Target, HIT domain-containing protein: MAIIYETENFILESHEKPEVDRLEGGHIKISPKIGIEDRTKLTPKQAIELMRLTMLAGEAMKTAMGKSGVEIGRINYQDNGNWTPHLHIHLYGRVKDATIQKYGDPIISGHREEYKPLNGEDIENMEKAIDDLLKEEKFSEVNWKLT

Starting minibinder: GVEFVISDEQLARYFDLAAERGLIGPESIGDPEAAAAELEAAADRDLDSEEYDFAEDFIRFLKFRIEERRRARQ

Co-folded model of the target and the binder:
């Protein structure tokens, strides 16, 4: 699956084995390009870079999935990391009328074959939403002290 | 494009975990080309989300290490 967006130390991508079906909100993740075991191993600059990317990705996900008629009510962020010695930030879209991953419940772990990843149009809408958001003052590198 | 870089110690940890989880054979420990081939075959199978994350990470780190070795032989 294609990388949706890349920063200095991280990539954003659609999960190929999602734990939330695209029509119930979808599943994307952020991964470091270098060996960072968990958030306690981030430098301060990397932590700032990552926080900005999580906010950018979450807002873009709401916009992109909304264009496909999927109204995300909340993004859930998870970086438990119990089985992989490498940091992942999972973003789960949560839809209020979801029947499998019910909105008021914690995400039930596990992929099922009926869960579909973001499709090509979703990914294009993510890319466009990110481009638009990067023009906003909220996401400027100056405001985030990354320049 | 994207370069995925980890230390020798971290890579050795991935080899051990992959063998423990049955994603590679023990004969592939320390052999990036063999391990990458086995992991790609395993990733085509019905892996759970967490197993897929592990396999995808390891494949990416292995492929970059193989490429580093090719460049160093020049």
């Amino acid at each position: 699956m294609a990388i949706i967006y890349e920063t200095e130390n991280f990539i954003l991508e659609s999960h190929e084995k999602p734990e939330v079906d695209r029509l119930e909100g979808g599943h994307i993740k952020i991964s470091p390009k270098i060996g960072i075991e968990d958030r306690t191993k981030l430098t301060p600059k990397q932590a700032i870079e990552l926080m900005r990317l999580t906010m950018l990705a979450g807002e873009a996900m709401k916009t992109a999935m909304g264009k496909s008629g999927v109204e995300i009510g909340r993004i859930n962020y998870q970086d438990n990391g119990n089985w992989t010695p490498h940091l992942h930030i999972h973003l789960y879209g949560r839809v209020k009328d979801a029947t499998i991953q019910k909105y008021g419940d914690p995400i039930i772990s596990g992929h099922r074959e009926e869960y579909k990843p973001l499709n090509g149009e979703d990914i294009e809408n993510m890319e466009k939403a990110i481009d638009d958001l990067l023009k906003e003052e909220k996401f400027s590198e100056v405001n985030w002290k990354l320049t | 494009g994207v370069e995925f870089v980890i230390s020798d110690e971290q890579l050795a940890r991935y080899f051990d975990l992959a063998a423990e989880r049955g994603l590679i054979g023990p004969e592939s420990i320390g052999d990036p080309e063999a391990a990458a081939a086995e992991l790609e075959a395993a990733a085509d199978r019905d892996l759970d989300s967490e197993e897929y994350d592990f396999a995808e990470d390891f494949i990416r780190f292995l492929k970059f290490r193989i490429e580093e070795r090719r460049r160093a032989r020049q």

Nothing here was measured; all structures and effects on binding were computational predictions.

The first mutant was p.Phe4Asp + p.Asp57Arg. In the starting binder, which served as the reference, Phe4 lay against target Ile11 and Lys33, and Asp57 hydrogen-bonded to target His88. Under these changes, the predicted interface became much weaker. The binder could not be placed reliably. Reversing the charge at position 57 probably broke its hydrogen bond, though a carboxylate beside the target's nonpolar Ile11 may also have hurt.

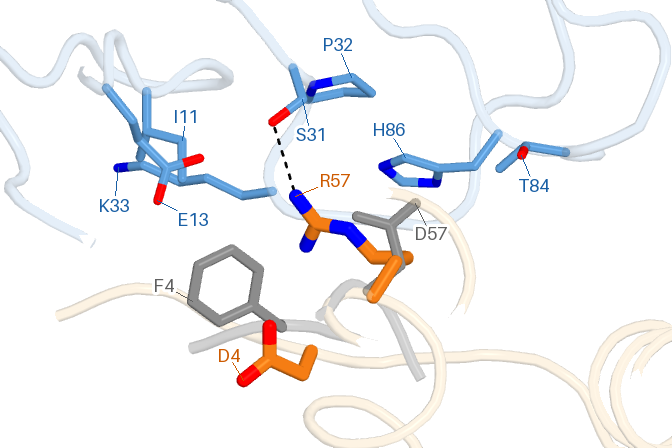
The changes p.Phe4Asp + p.Asp57Arg near target Ile11, Lys33 and His86, with old side chains gray, new ones orange and target residues blue. Only one of the repeated predictions is pictured each time, with dashes for its possible hydrogen bonds; the text follows the consensus of the predictions, so the two can differ.

In p.Val5Ala + p.Arg21Met, the valine had made backbone hydrogen bonds with target Lys33 and Gly35, while the arginine had rested on target Trp83 and bonded to its backbone. The predicted effect was unfavorable for binding. Both new residues only grazed the target, and binder Asp48 and Ser49 lost hydrogen bonds. Methionine's side chain cannot donate a hydrogen bond, which may explain part of the loss.

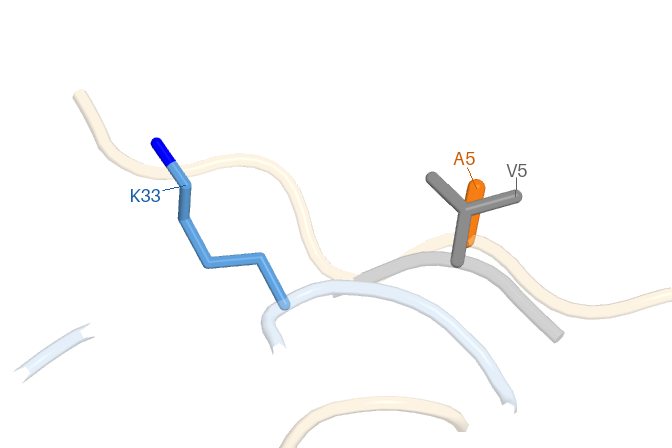
The change p.Val5Ala beside target Lys33.

The mutant p.Phe4Trp + p.Phe61Trp enlarged two rings, the first lying on target Ile11 and Lys33, the second on target His86. The binder was predicted to bind about as readily as before, so the reference stayed. Each tryptophan kept the same partners, suggesting that these sites had room for extra bulk but little use for it.

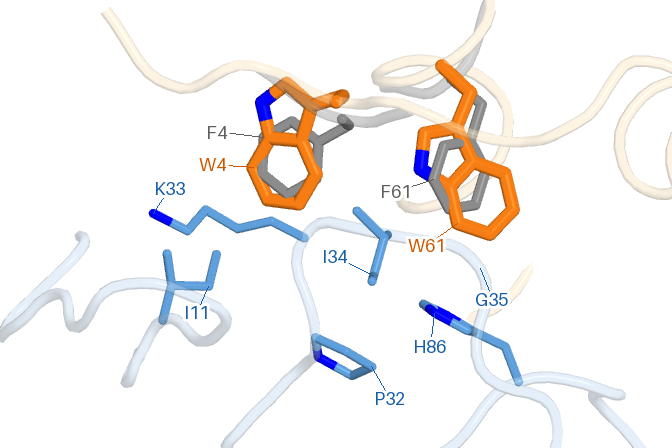
The changes p.Phe4Trp + p.Phe61Trp among target Ile11, Lys33, Ile34 and His86.

Next came p.Glu3Gln + p.Phe4Leu + p.Arg21Lys + p.Asp53Pro. Binder Glu3 had brushed target Lys33, Phe4 had met target Ile11 and Lys33, and Arg21 had held target Trp83. Binder Asp53 had hydrogen-bonded to target His15 and formed a salt bridge with target Lys29. This variant showed a large loss in predicted affinity. No dependable binding mode emerged. Proline was a plausible cause, since it removes the carboxylate and tends to disrupt helices, here the binder's third.

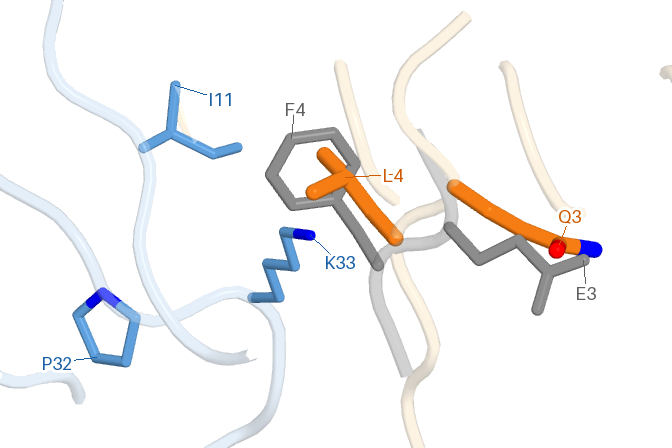
The changes p.Glu3Gln + p.Phe4Leu near target Ile11, Pro32 and Lys33.

With p.Phe4Tyr + p.Tyr52Trp, the ring on target Ile11 and Lys33 changed together with a third-helix tyrosine lying along target Glu16 and Lys17. Afterward, the computed affinity was about the same. Binder Tyr4 made only glancing contact, while Trp52 also reached target His15. Small losses and gains may have canceled, and neither change was kept.

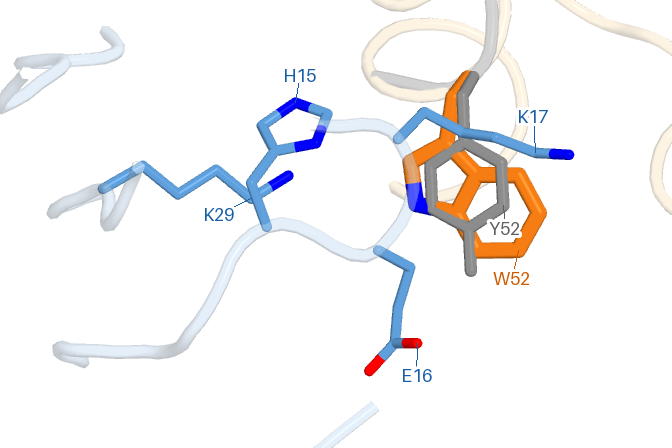
The change p.Tyr52Trp with target His15, Glu16, Lys17 and Lys29.

The mutant p.Arg21Gly + p.Leu47Ile + p.Phe54Tyr + p.Arg60Tyr replaced residues that had, respectively, held target Trp83, skimmed target Lys17 and His111, covered target Pro85 and formed a salt bridge with target Glu13. When these changes were introduced, the prediction was much looser binding. The binder's position became uncertain. Losing both arginines' polar contacts was a reasonable explanation, although no change was isolated.

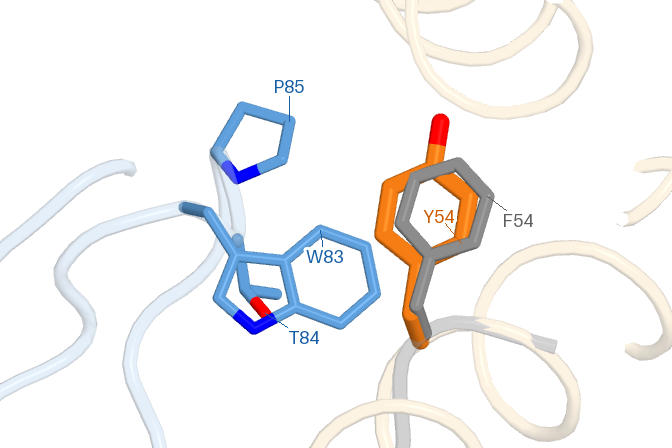
The change p.Phe54Tyr near target Trp83, Thr84 and Pro85.

In p.Phe4Met + p.Glu56Phe, the phenylalanine had touched target Ile11 and Lys33, and the glutamate had paired with target Lys29 while sitting near the negatively charged target Glu13. Under this pair, the modelled interface became weaker. Binder Met4 retained only target Lys33, and Phe56 leaned on target Met1. Relieving the charge repulsion apparently did not repay the lost salt bridge and packing.

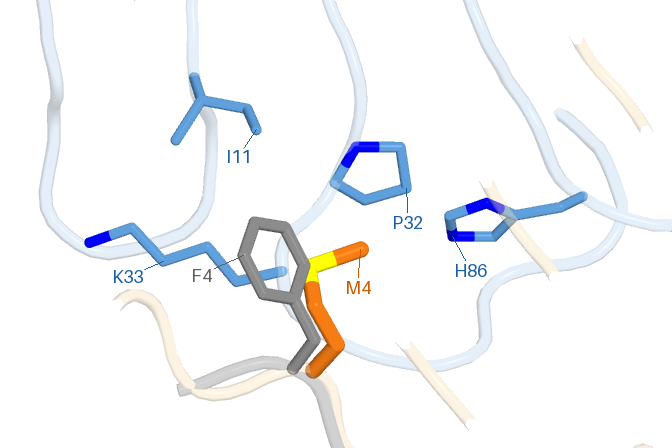
The change p.Phe4Met near target Ile11, Pro32, Lys33 and His86.

The next mutant was p.Phe4Trp + p.Val5Tyr + p.Glu50Lys + p.Asp57Leu. The two loop residues had engaged target Ile11, Lys33 and Gly35, while Glu50 had lain on target Trp83 and Asp57 had bonded to target His88. The computed effect on binding was unfavorable. The first three positions kept their contacts, but Leu57 touched target His86 instead, and binder Glu56 lost its salt bridge. The missing polar interactions seemed the likeliest cause.

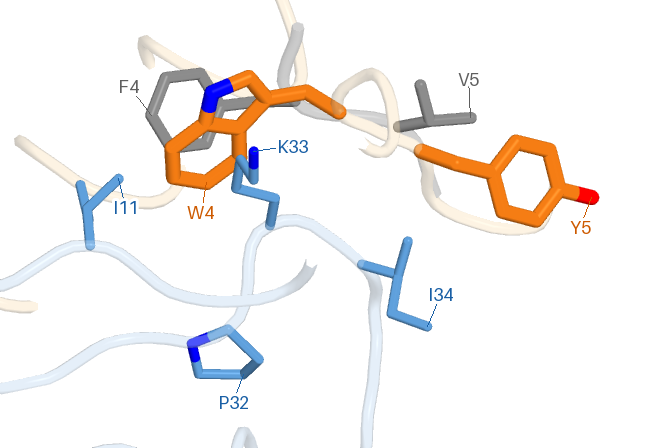
The changes p.Phe4Trp + p.Val5Tyr beside target Ile11, Lys33 and Ile34.

The pair p.Tyr52Glu + p.Phe61Val removed one ring from target Glu16 and Lys17 and another from target His86. The binder was now expected to bind less readily. Its Glu52 touched target His15 and Lys17 but brought negative charge close to target Glu16, while Val61 made no lasting contact. Repulsion, lost packing or both could have been responsible.

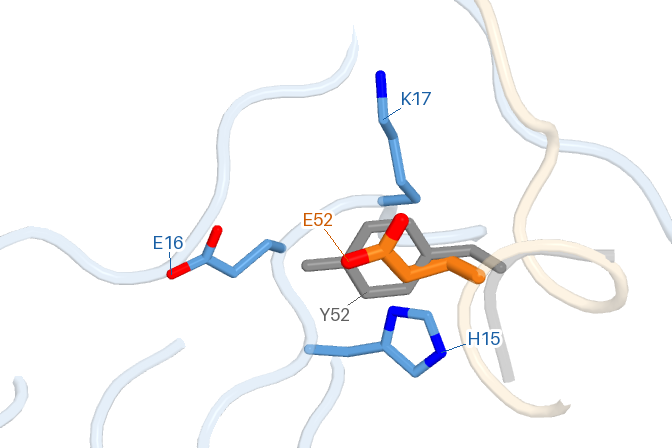
The change p.Tyr52Glu with target His15, Glu16 and Lys17.

In p.Glu50Arg + p.Tyr52Phe, the glutamate had rested on target Trp83 and the tyrosine on target Glu16 and Lys17. This variant showed a gain in predicted affinity and became the reference. Both new residues kept those partners. Elsewhere, binder Tyr14 gained contact with target Thr84 and a hydrogen bond to target His86, while binder Asp48 and Ser49 lost hydrogen bonds. Arginine can stack favorably on tryptophan, and the hydroxyl at position 52 seemed dispensable, but their contributions could not be separated.

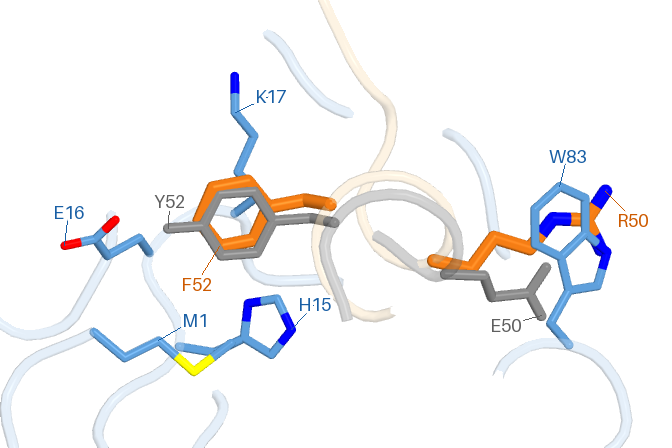
The changes p.Glu50Arg + p.Tyr52Phe near target Glu16, Lys17 and Trp83.

Then came p.Glu3Tyr + p.Phe4Ser + p.Tyr14Phe + p.Leu17Gln. In the binder's opening loop, Glu3 had grazed target Lys33 and Phe4 had covered target Ile11 and Lys33. In its first helix, Tyr14 had contacted target Thr84, Pro85 and His86, and Leu17 had touched target Pro85. After these changes, the predicted affinity was higher, and all four entered the reference. Binder Tyr3 lay across target Ser31, Lys33 and His86, and Ser4 made a backbone hydrogen bond with target Lys33. Binder Phe14 and Gln17 kept the same neighbors, minus the hydroxyl's hydrogen bond. The new ring at position 3 may have compensated for the one removed next door.

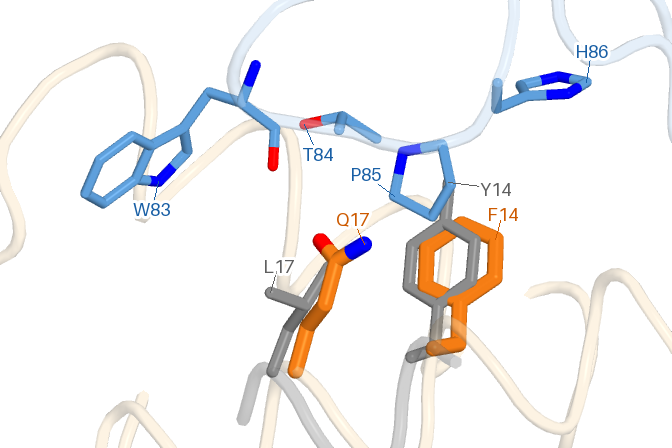
The changes p.Tyr14Phe + p.Leu17Gln along target Trp83, Thr84, Pro85 and His86.

The mutant p.Phe14Ile + p.Asp53Ile replaced the ring on target Thr84, Pro85 and His86 and the aspartate engaging target His15, Lys29 and His88. With both introduced, much looser binding was predicted. No trustworthy arrangement of the complex remained. Isoleucine can supply neither the aspartate's hydrogen bond and salt bridge nor a flat aromatic face, so either site may have suffered.

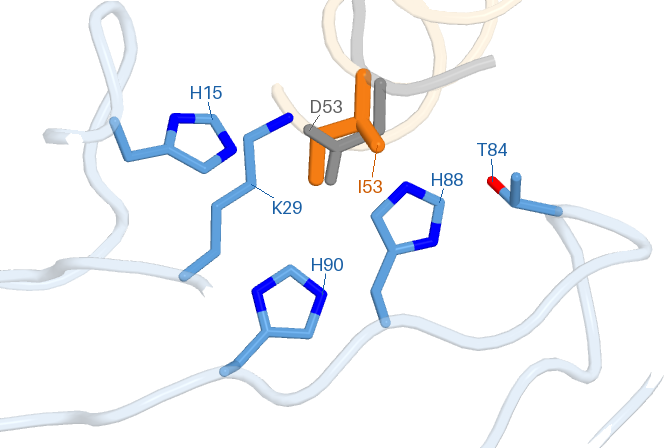
The change p.Asp53Ile among target His15, Lys29, His88 and His90.

In p.Phe52Trp + p.Arg60Tyr, the phenylalanine had lain along target Glu16 and Lys17, and the arginine had paired with target Glu13. Under these changes, the predicted interface weakened. Binder Trp52 kept its partners, but Tyr60 bonded to the backbone of target Lys33, which binder Tyr3 and Ser4 no longer engaged. Since tryptophan had been tolerated at position 52 earlier, the lost salt bridge and disturbed loop were the stronger suspects.

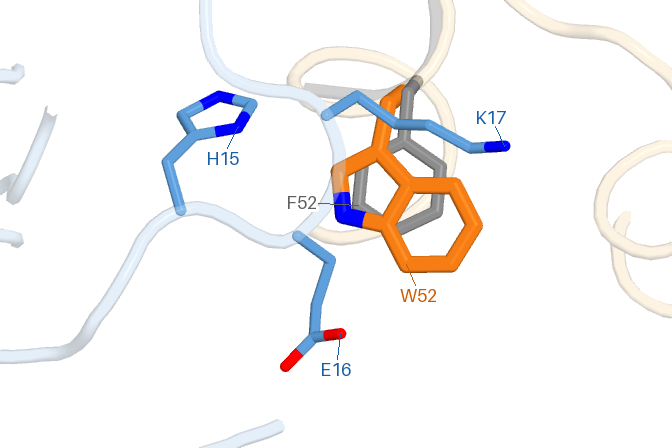
The change p.Phe52Trp beside target His15, Glu16 and Lys17.

The pair p.Gly1Ser + p.Phe58Leu altered the binder's first residue and one in its third helix, neither in regular contact with the target. The predicted effect was favorable for binding, and this mutant became the reference. Neither new residue made a stable contact. Binder Glu56 was no longer near the like charge of target Glu16, and binder Arg13 left target Pro85, but the contacts did not clearly explain the gain.

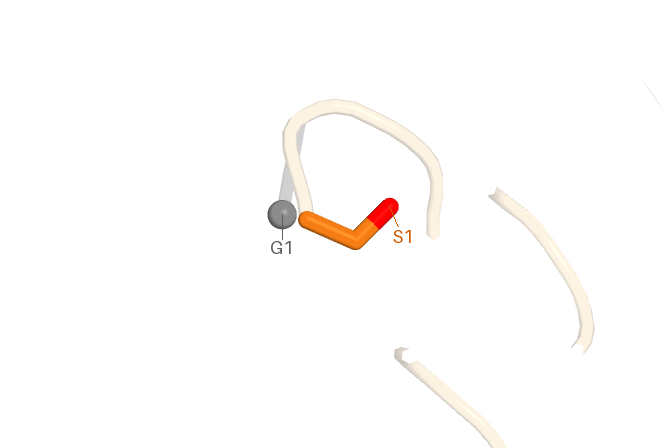
The change p.Gly1Ser, with no target residue near enough to draw.

Next was p.Tyr3Val + p.Gln17Ser + p.Asp53Ser + p.Arg60Val. The tyrosine had covered target Ser31, Lys33 and His86, and the glutamine had touched target Pro85. The aspartate had engaged target His15, Lys29 and His88, and the arginine target Glu13. The binder was now predicted to bind far less readily. It had no well-defined placement, plausibly because shorter, uncharged side chains gave up salt bridges and packing together.

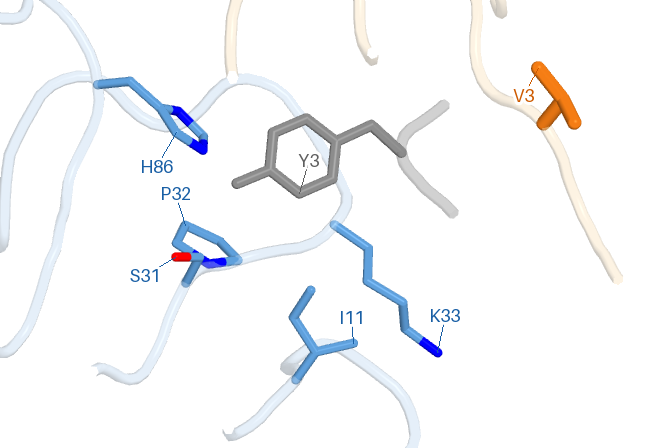
The change p.Tyr3Val, overlaid on the reference's pose, near target Ser31, Lys33 and His86.

The mutant p.Ser7Thr + p.Leu39Ala changed a loop residue and a second-helix residue, both without persistent target contacts. This variant showed a loss in computed affinity. The new residues also stayed off the target, and binder Val2 gained contact with target Ile11. That did not explain the loss, which may have arisen within the binder's own fold.

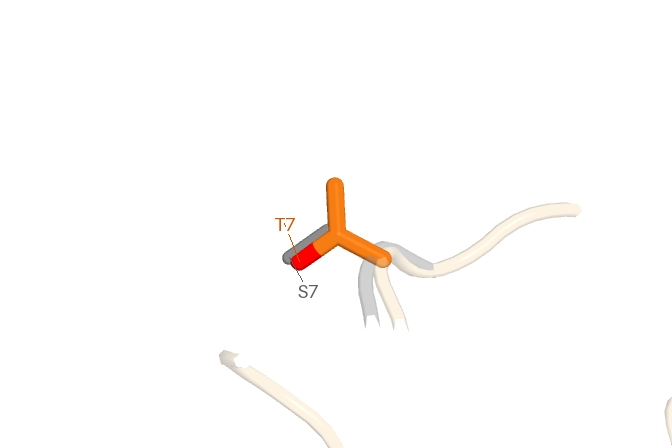
The change p.Ser7Thr, with no target residue close enough to show.

In p.Ile6Leu + p.Phe14Leu + p.Phe52Leu + p.Arg60Glu, binder Ile6 had touched target Gly35, Phe14 had covered target Thr84 through His86, Phe52 had met target Met1, Glu16 and Lys17, and Arg60 had paired with target Glu13. After these changes, the expected affinity was far lower. The complex could not be modelled with confidence. Binder Glu60 would probably have repelled target Glu13, and losing two rings may have added to the cost.

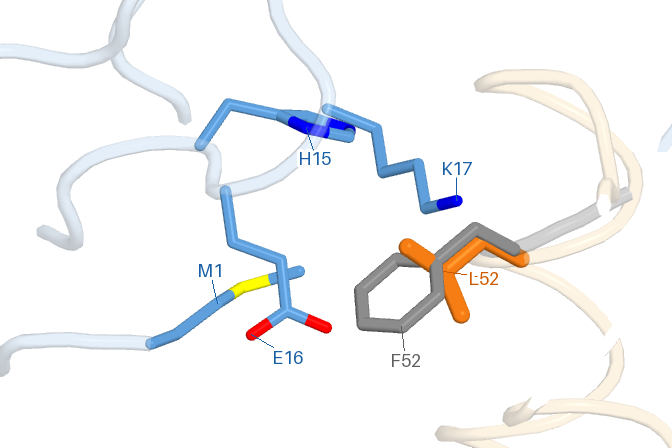
The change p.Phe52Leu near target Met1, His15, Glu16 and Lys17.

The pair p.Ser7Thr + p.Asp46Pro involved two binder loops, where the serine had lacked a regular target partner and the aspartate had sat near the like charge of target Glu113. Introducing them gave much looser predicted binding. Neither new residue held on to the target. Binder Glu51 and Phe54 gained contact with target Trp83, and binder Glu56 again approached target Glu16, but these shifts hardly accounted for so large a loss.

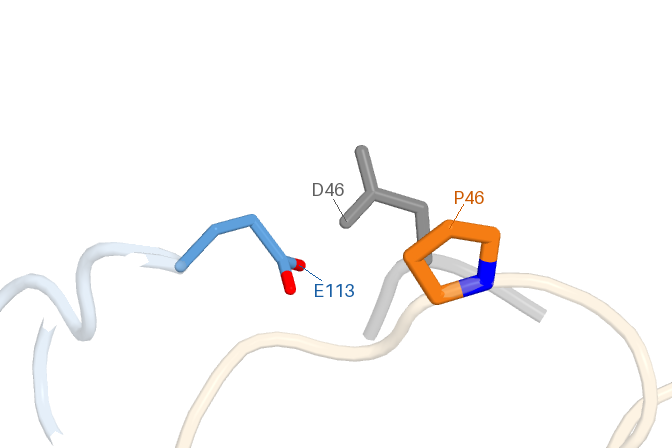
The change p.Asp46Pro near target Glu113.

In p.Asp8Glu + p.Asp46Pro, the aspartate near target Glu113 changed along with a first-helix aspartate that had no consistent target contact. Under this pair, the predicted interface became neither stronger nor weaker, and the reference stayed. Neither new residue engaged the target. Proline thus seemed tolerable at position 46, which cast suspicion on p.Ser7Thr, present in two poorer mutants but never tested alone.

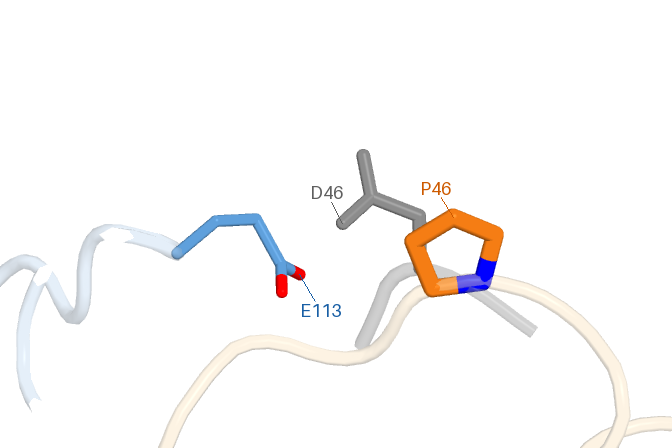
The change p.Asp46Pro shown with target Glu113.

The best design carried p.Gly1Ser + p.Glu3Tyr + p.Phe4Ser + p.Tyr14Phe + p.Leu17Gln + p.Glu50Arg + p.Tyr52Phe + p.Phe58Leu. It was predicted to bind far better than the starting binder, with a confidently modelled interface.

Final sequence: SVYSVISDEQLARFFDQAAERGLIGPESIGDPEAAAAELEAAADRDLDSREFDFAEDLIRFLKFRIEERRRARQ

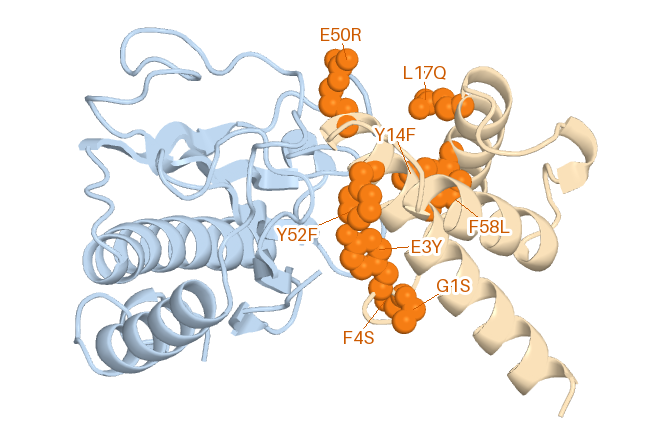
The final complex, with the target pale blue, the binder pale orange and side chains that differ from the start as orange spheres.

Taken together, the predictions favored a charged face on the binder's third helix: Asp53 for target His15 and Lys29, Glu56 for target Lys29, Asp57 for target His88, and Arg60 for target Glu13. Every mutant that replaced one of these fared worse, though always alongside other changes.

Around that face, they favored aromatic side chains, with binder Phe14, Phe54 and Phe61 covering target Thr84 through His86, Phe52 along target Glu16 and Lys17, and Tyr3 across target Ser31, Lys33 and His86. Arginines at binder positions 21 and 50 appeared to suit target Trp83. Binder positions 4 and 5 held target Lys33 and Gly35 through backbone hydrogen bonds, and position 4 needed no ring in the design that had Tyr3.

The predictions argued against neutralizing or reversing the charges of that helical face, putting proline within it, replacing binder Arg21, or trading the rings at positions 14, 52 and 61 for smaller, nonaromatic side chains. Enlarging rings to tryptophan brought no predicted benefit, and even positions off the interface, such as binder Ser7, could not be assumed safe to change.